The target is the divalent-cation tolerance protein CutA from Ruficoccus, possibly just one domain of it.

Target sequence: MKQLMIGWTTVSNDIDARRLAEGLTRNKMAACVQVEGPIMSHYHWQGKDEVQPEFRLTVKFPPERGNDITEYLRRNHPYQVFQWVAMPLPVVAPEYLRWAGEVTGS

Starting binder, a 72-residue miniprotein: RKLEEIERRAVKNALRAYKMGFSEELILKTFRGYAKHYLRERAGSKKENVPFDEEEVQKLVDLYYEKYKKKR

The two are predicted to dock like this:
Amino acid sequence: MKQLMIGWTTVSNDIDARRLAEGLTRNKMAACVQVEGPIMSHYHWQGKDEVQPEFRLTVKFPPERGNDITEYLRRNHPYQVFQWVAMPLPVVAPEYLRWAGEVTGS
Amino acid sequence: RKLEEIERRAVKNALRAYKMGFSEELILKTFRGYAKHYLRERAGSKKENVPFDEEEVQKLVDLYYEKYKKKR
């Protein structure tokens, strides 16, 4: 495997965060999912400045699984409109990259 | 059993938020996330497209808040 991606999504509670994290790893779409929170999400929405508590998932995954993850989140994310943003990692420890490929069948 | 687990997680994360300096308003918003999770699960949905009974949401929020206050 030559490349690893990192992506982020958020939910309103850690039970949904754990459910999504477990689904992403058990189905071998992600090598690793970290859950952190609570965090404060600041955004402007419908004419208001909002602050909402959330839990963030940080997802490390092979690029080949990106569409699978997007579809998984579309079906299983509690929000109708959810954050999902990702980018390639320019620096990855070689042993970690090898491991990530192994656990995702990539 | 599922209700008790959700309550425990809600209170645990509210106590963490308190220690991190979240306002009481934000902590109450945290409880809404857990209340909505419970109601969504009871309705058999993974999505928040199921209408919520706001009276039930508030009852759960009040329950979580009372337990949080006792532990705070």
């Amino acid at each position: 495997m030559k490349q690893l991606m990192i992506g982020w999504t958020t939910v309103s509670n850690d039970i949904d965060a754990r459910r999504l994290a477990e689904g992403l790893t058990r189905n071998k779409m992600a090598a690793c999912v970290q859950v952190e929170g609570p965090i404060m999400s600041h955004y402007h929405w419908q004419g208001k400045d909002e602050v909402q508590p959330e839990f963030r998932l940080t997802v490390k995954f092979p690029p080949e699984r990106g569409n699978d993850i997007t579809e998984y989140l579309r079906r299983n994310h509690p929000y109708q409109v959810f954050q999902w943003v990702a980018m390639p990692l320019p620096v990855v420890a070689p042993e970690y990259l090898r491991w990530a490929g192994e656990v995702t069948g990539s | 059993r599922k209700l008790e687990e959700i309550e425990r997680r809600a209170v645990k994360n509210a106590l963490r938020a308190y220690k991190m300096g979240f306002s009481e308003e934000l902590i109450l918003k945290t409880f809404r996330g857990y209340a909505k999770h419970y109601l969504r699960e009871r309705a058999g949905s993974k999505k928040e497209n199921v209408p919520f009974d706001e009276e039930e949401v508030q009852k759960l929020v009040d329950l979580y808040y009372e337990k949080y206050k006792k532990k705070r």

The site on the target spans the start of a helix and the loop before it (S12 to R19), a largely nonpolar patch (P38, I39, M40, V51, P53, F55), and the end of another helix with its following loop (L73 to Q80). The binder meets it with two helices and their adjoining loops.

All structures and effects on binding here are a model's informed guesses, and none has been measured. Each trial makes one replacement in the binder and is compared with the working design, the best so far. Only improvements are carried forward.

How does K47->N rate as a change to binding?

Prediction: Harmful, most likely. From a binder loop, K47 hydrogen-bonds to the backbone of target R74, H77 and Y79. The shorter asparagine only grazes target P78 to Q80, and binder K46 loses its bond to target N76. Lysine probably suits the exposed carbonyls at this helix end.

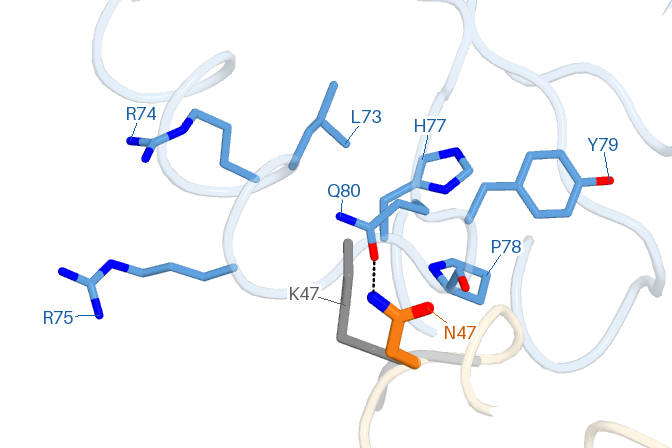
K47->N near target R74, H77 and Y79, with the old side chain gray, the new one orange and target residues blue. Here and below, any dashes link polar atoms that lie close in one sampled model; a bond that most other predictions lack is treated as absent in the text.

Following F22->W, how does the binder compare with the working design?

Prediction: It binds better. F22, in the loop between the binder's helices, rests against target P38, I39 and M40. Tryptophan keeps these and reaches P53, which binder T30 now touches too, though binder M20 slips off P38. The larger ring plausibly covers more of the nonpolar patch. W22 joins the working design.

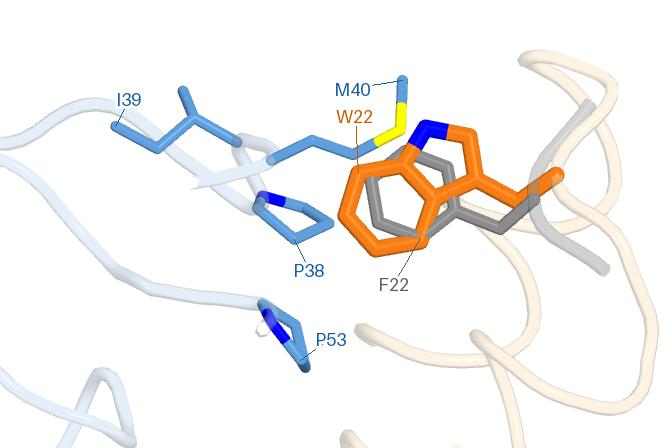
F22->W with target P38, I39, M40 and P53.

Does K47->E weaken or strengthen binding?

Prediction: It weakens it. Lysine's backbone hydrogen bonds vanish, and glutamate finds no lasting partner. Binder E48 also loses its backbone bond to target P78. A carboxylate cannot donate hydrogen bonds to carbonyls and is probably repelled by them.

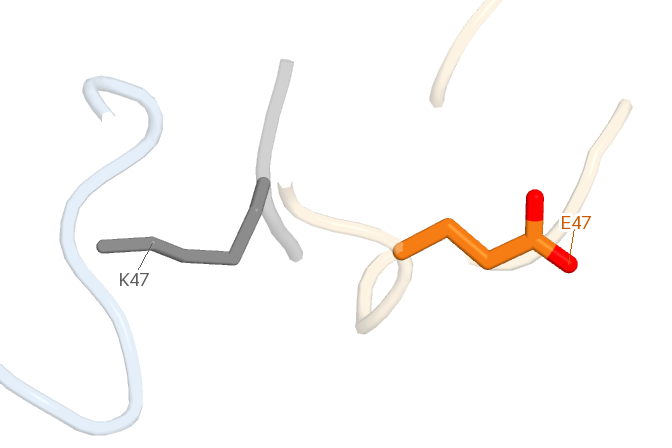
K47->E, with the old binder laid onto the new pose and no target residue near enough to draw.

What verdict does L26->F earn?

Prediction: Probably harmful. In the binder's second helix, both side chains touch target M40 and V51, so the ring adds no partner. Meanwhile binder N13 loses its hydrogen bond to target D14, and binder N49 leaves target Q80. The extra bulk may shift how the binder sits.

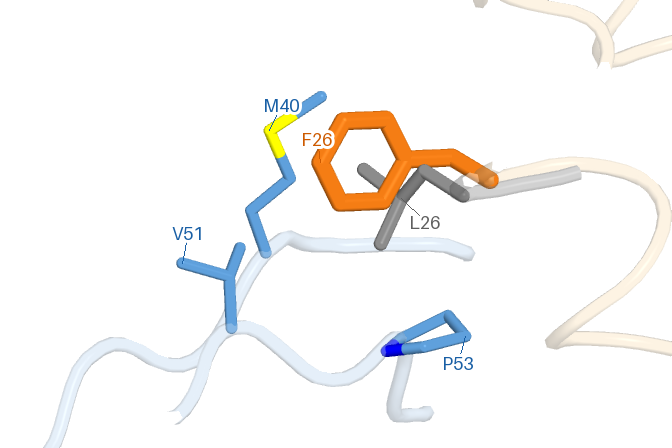
L26->F with target M40, V51 and P53.

After R16->W, how does binding compare?

Prediction: It is far worse. Arginine and tryptophan both lie against target P38 from the binder's first helix. Binder N13 gains contact with P38 but gives up its bond to target D14. A rigid ring may fit poorly here, though the contacts hardly explain so large a drop.

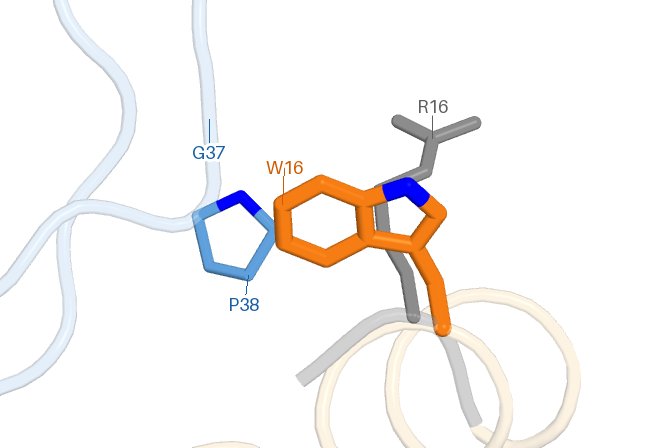
R16->W with target G37 and P38.

Does G33->V strengthen or weaken binding?

Prediction: Neither; it holds about steady. G33, in the binder's second helix, makes a backbone hydrogen bond to target N13, whereas valine leans on target S12. Binder H37 swaps its hydrogen bond from target D16 to target N13. There seems to be room for a side chain, with gains and losses cancelling.

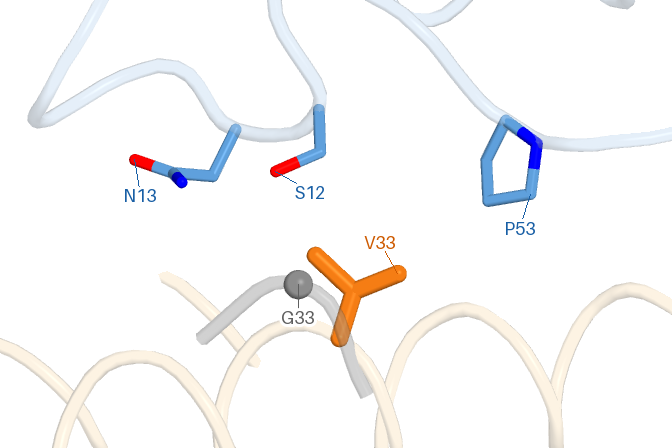
G33->V with target S12, N13 and P53.

How should we rate M20->Q?

Prediction: Neutral, most likely. In the working design, this first-helix methionine only brushes target P38, and glutamine does the same. So marginal a contact probably depends little on polarity.

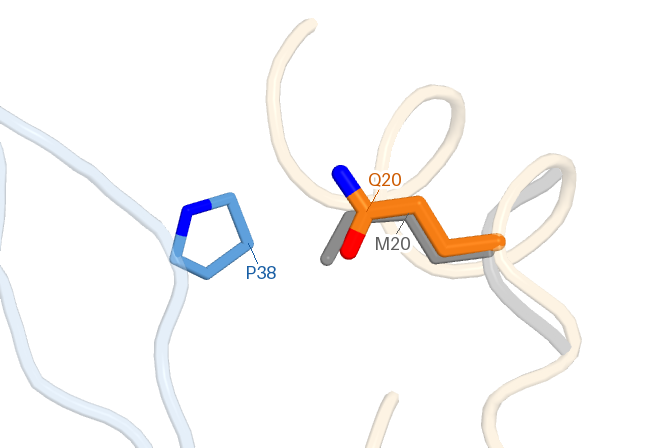
M20->Q beside target P38.

With R9->G, how does the binder measure up?

Prediction: It binds worse. From the first helix, R9 forms a salt bridge with target D14 and touches I15, despite the like charge of target R18 nearby. Glycine keeps no stable contact, and binder N13 loses its bond to D14. Losing the charge pair is a likely cause, and glycine may also loosen the helix.

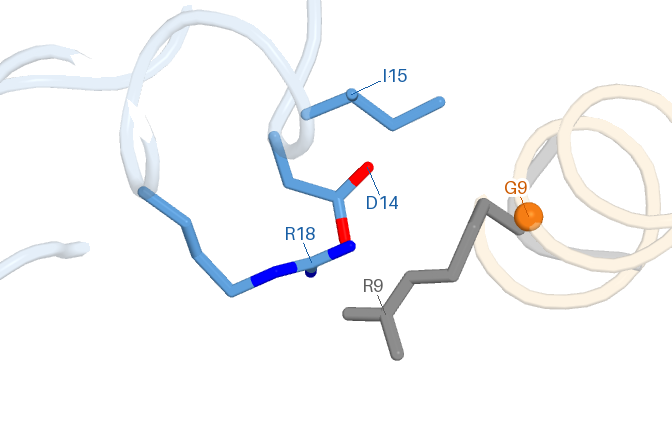
R9->G with target D14, I15 and R18.

Is binding weaker or stronger with K29->Q?

Prediction: Weaker. K29, in the binder's second helix, hydrogen-bonds to the backbone of target V51 and lies against P53. Glutamine keeps only the P53 contact, which suggests that lysine's long reach and charged tip matter.

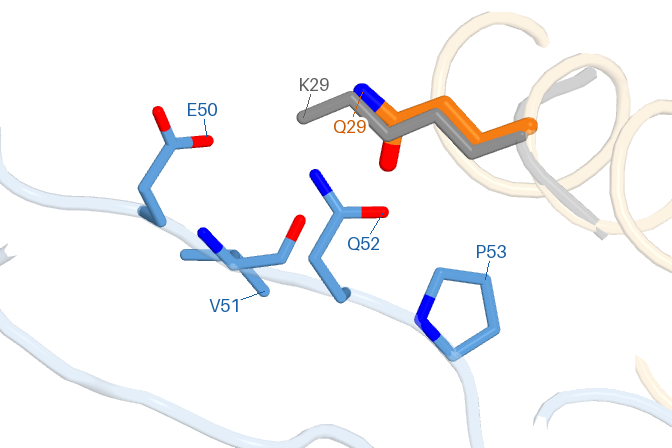
K29->Q with target V51 and P53.

How does R9->K rate?

Prediction: Harmful, in all likelihood. Lysine still touches target I15 and sits near R18, but the salt bridge to target D14 is gone, as is binder N13's bond to D14. Positive charge alone seems insufficient. Arginine's longer, forked end probably reaches the aspartate better.

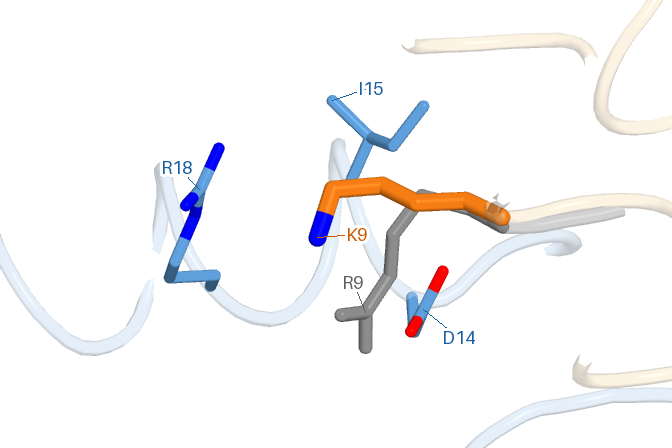
R9->K with target D14, I15 and R18.

Following K47->H, where does the binder stand against the working design?

Prediction: It binds less well. Histidine retains the bond to the backbone of target H77 but loses those to R74 and Y79. A shorter, mostly uncharged ring apparently cannot serve several carbonyls at once.

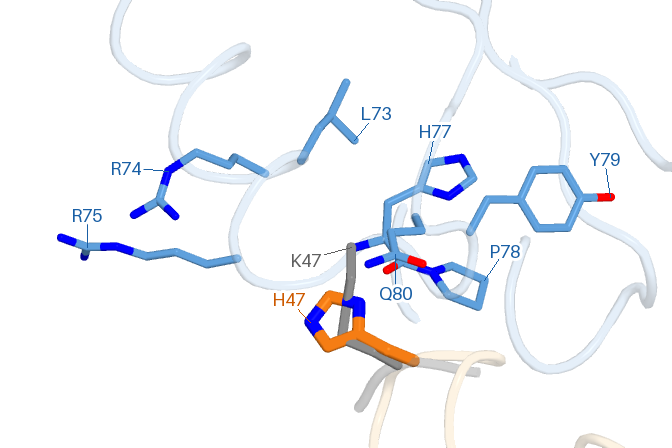
K47->H with target R74, H77 and Y79.

Does W22->Q weaken or strengthen binding?

Prediction: It weakens it greatly. Tryptophan spans target P38, I39, M40 and P53. With glutamine the model cannot place the binder reliably, so there are no new contacts to read. Presumably this patch needs a broad nonpolar face.

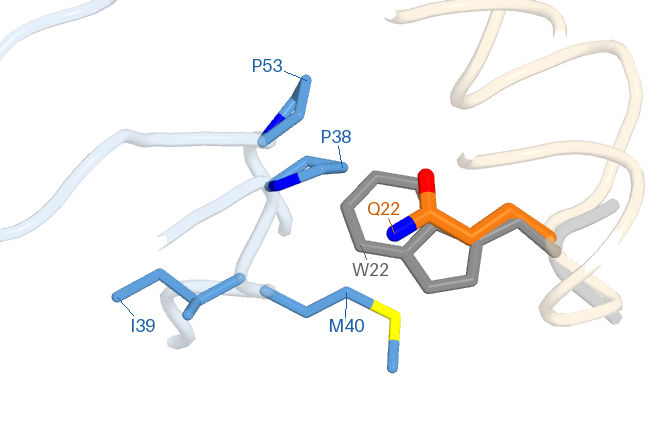
W22->Q with target P38, I39, M40 and P53.

What kind of change is E48->A for binding?

Prediction: Likely a harmful one. The backbone bond from this binder loop to target P78 survives, but alanine loses glutamate's snug contact with P78 and Y79. Binder N49 also leaves target Q80. A side chain larger than a methyl may help seat the loop.

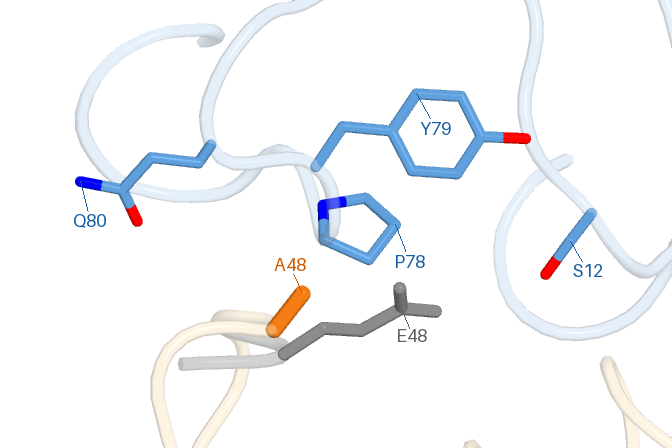
E48->A with target P78, Y79 and Q80.

How does the binder compare after Y34->K?

Prediction: It binds far worse. From the second helix, Y34 nestles against target N13, D14 and I15 and hydrogen-bonds to both the backbone and side chain of D14. With lysine, no trustworthy bound arrangement emerges. A charge complementary to D14 seems a poor substitute for the ring and hydroxyl together.

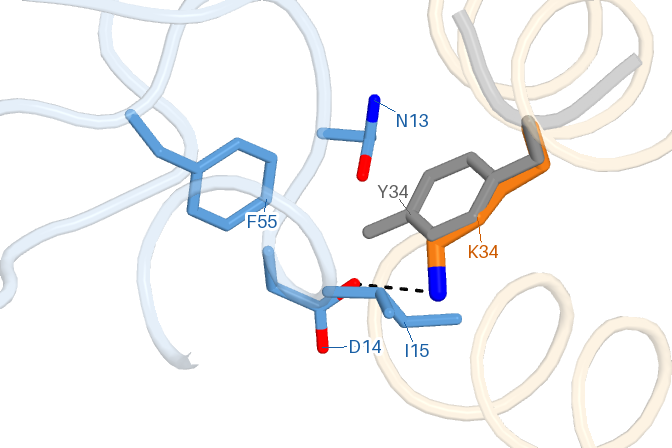
Y34->K with target N13, D14, I15 and F55.

Does K47->L strengthen or weaken binding?

Prediction: It weakens it. Leucine touches target P78 but makes none of lysine's bonds to R74, H77 and Y79. As with asparagine, glutamate and histidine, what seems to be missing is a long, positively charged donor.

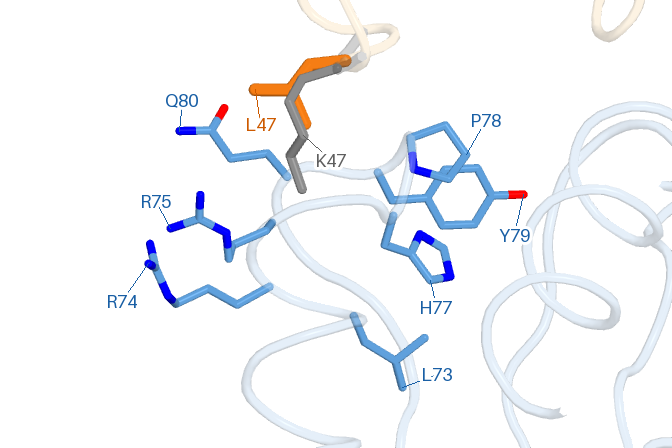
K47->L with target R74, H77, P78 and Y79.

How would you rate G33->N?

Prediction: Strongly beneficial, most likely. In place of glycine's backbone bond to target N13, asparagine rests against target S12 and hydrogen-bonds to the backbones of S12 and P53. Binder H37 gains a bond to target N13 and binder E48 one to S12, while K47 loses its bond to Y79. Valine also touched S12 without benefit, so the amide bridging two stretches of target is the probable reason. N33 joins the working design.

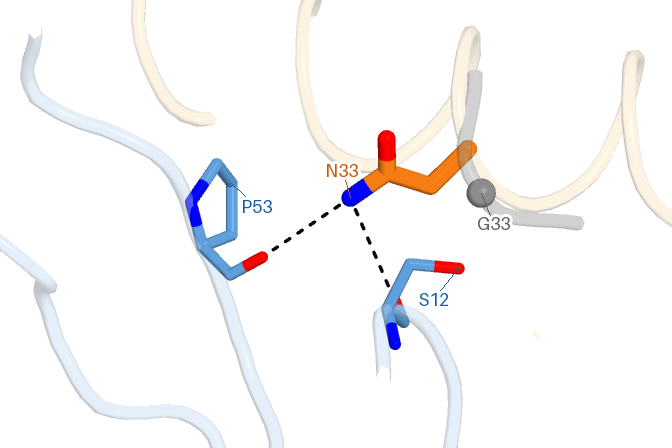
G33->N with target S12 and P53.

Following E48->D, how does binding compare with that of the working design?

Prediction: It is comparable. Aspartate keeps the backbone bond and close contact with target P78. It gives up the bond to target S12 and the touch on Y79, but also escapes the like charge of target D16. These effects may offset each other, and E48 stays.

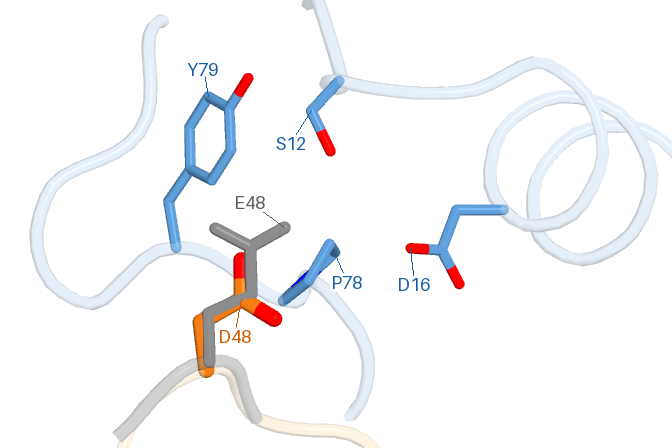
E48->D with target S12, D16, P78 and Y79.

The best design overall carries F22->W and G33->N. It is predicted to bind far better than the starting binder, with a confidently modelled interface.

Final sequence: RKLEEIERRAVKNALRAYKMGWSEELILKTFRNYAKHYLRERAGSKKENVPFDEEEVQKLVDLYYEKYKKKR

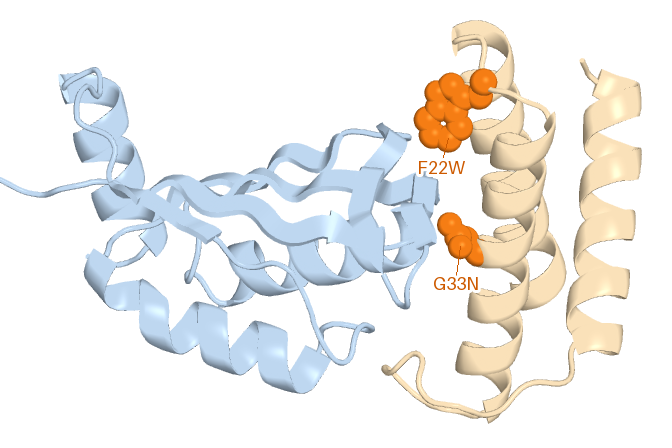
The final complex, with the target pale blue, the binder pale orange and the side chains that differ from the start as orange spheres.

What, then, does this target want from a binder? Over its nonpolar patch, the predictions favor a large aromatic at binder position 22, with leucine rather than phenylalanine at 26. Around target D14 they favor binder R9 and Y34, and several setbacks coincide with losing binder N13's bond to D14. They also favor side chains that hydrogen-bond to the target's backbone: binder N33 to S12 and P53, K29 to V51, and K47 to R74 and H77.

Binder position 20 tolerates glutamine, and 48 accepts either acidic residue, though alanine fared worse. The predictions argue most strongly against glutamine at 22, lysine at 34 and tryptophan at 16, and they disfavor every tested substitute for R9, K29 and K47.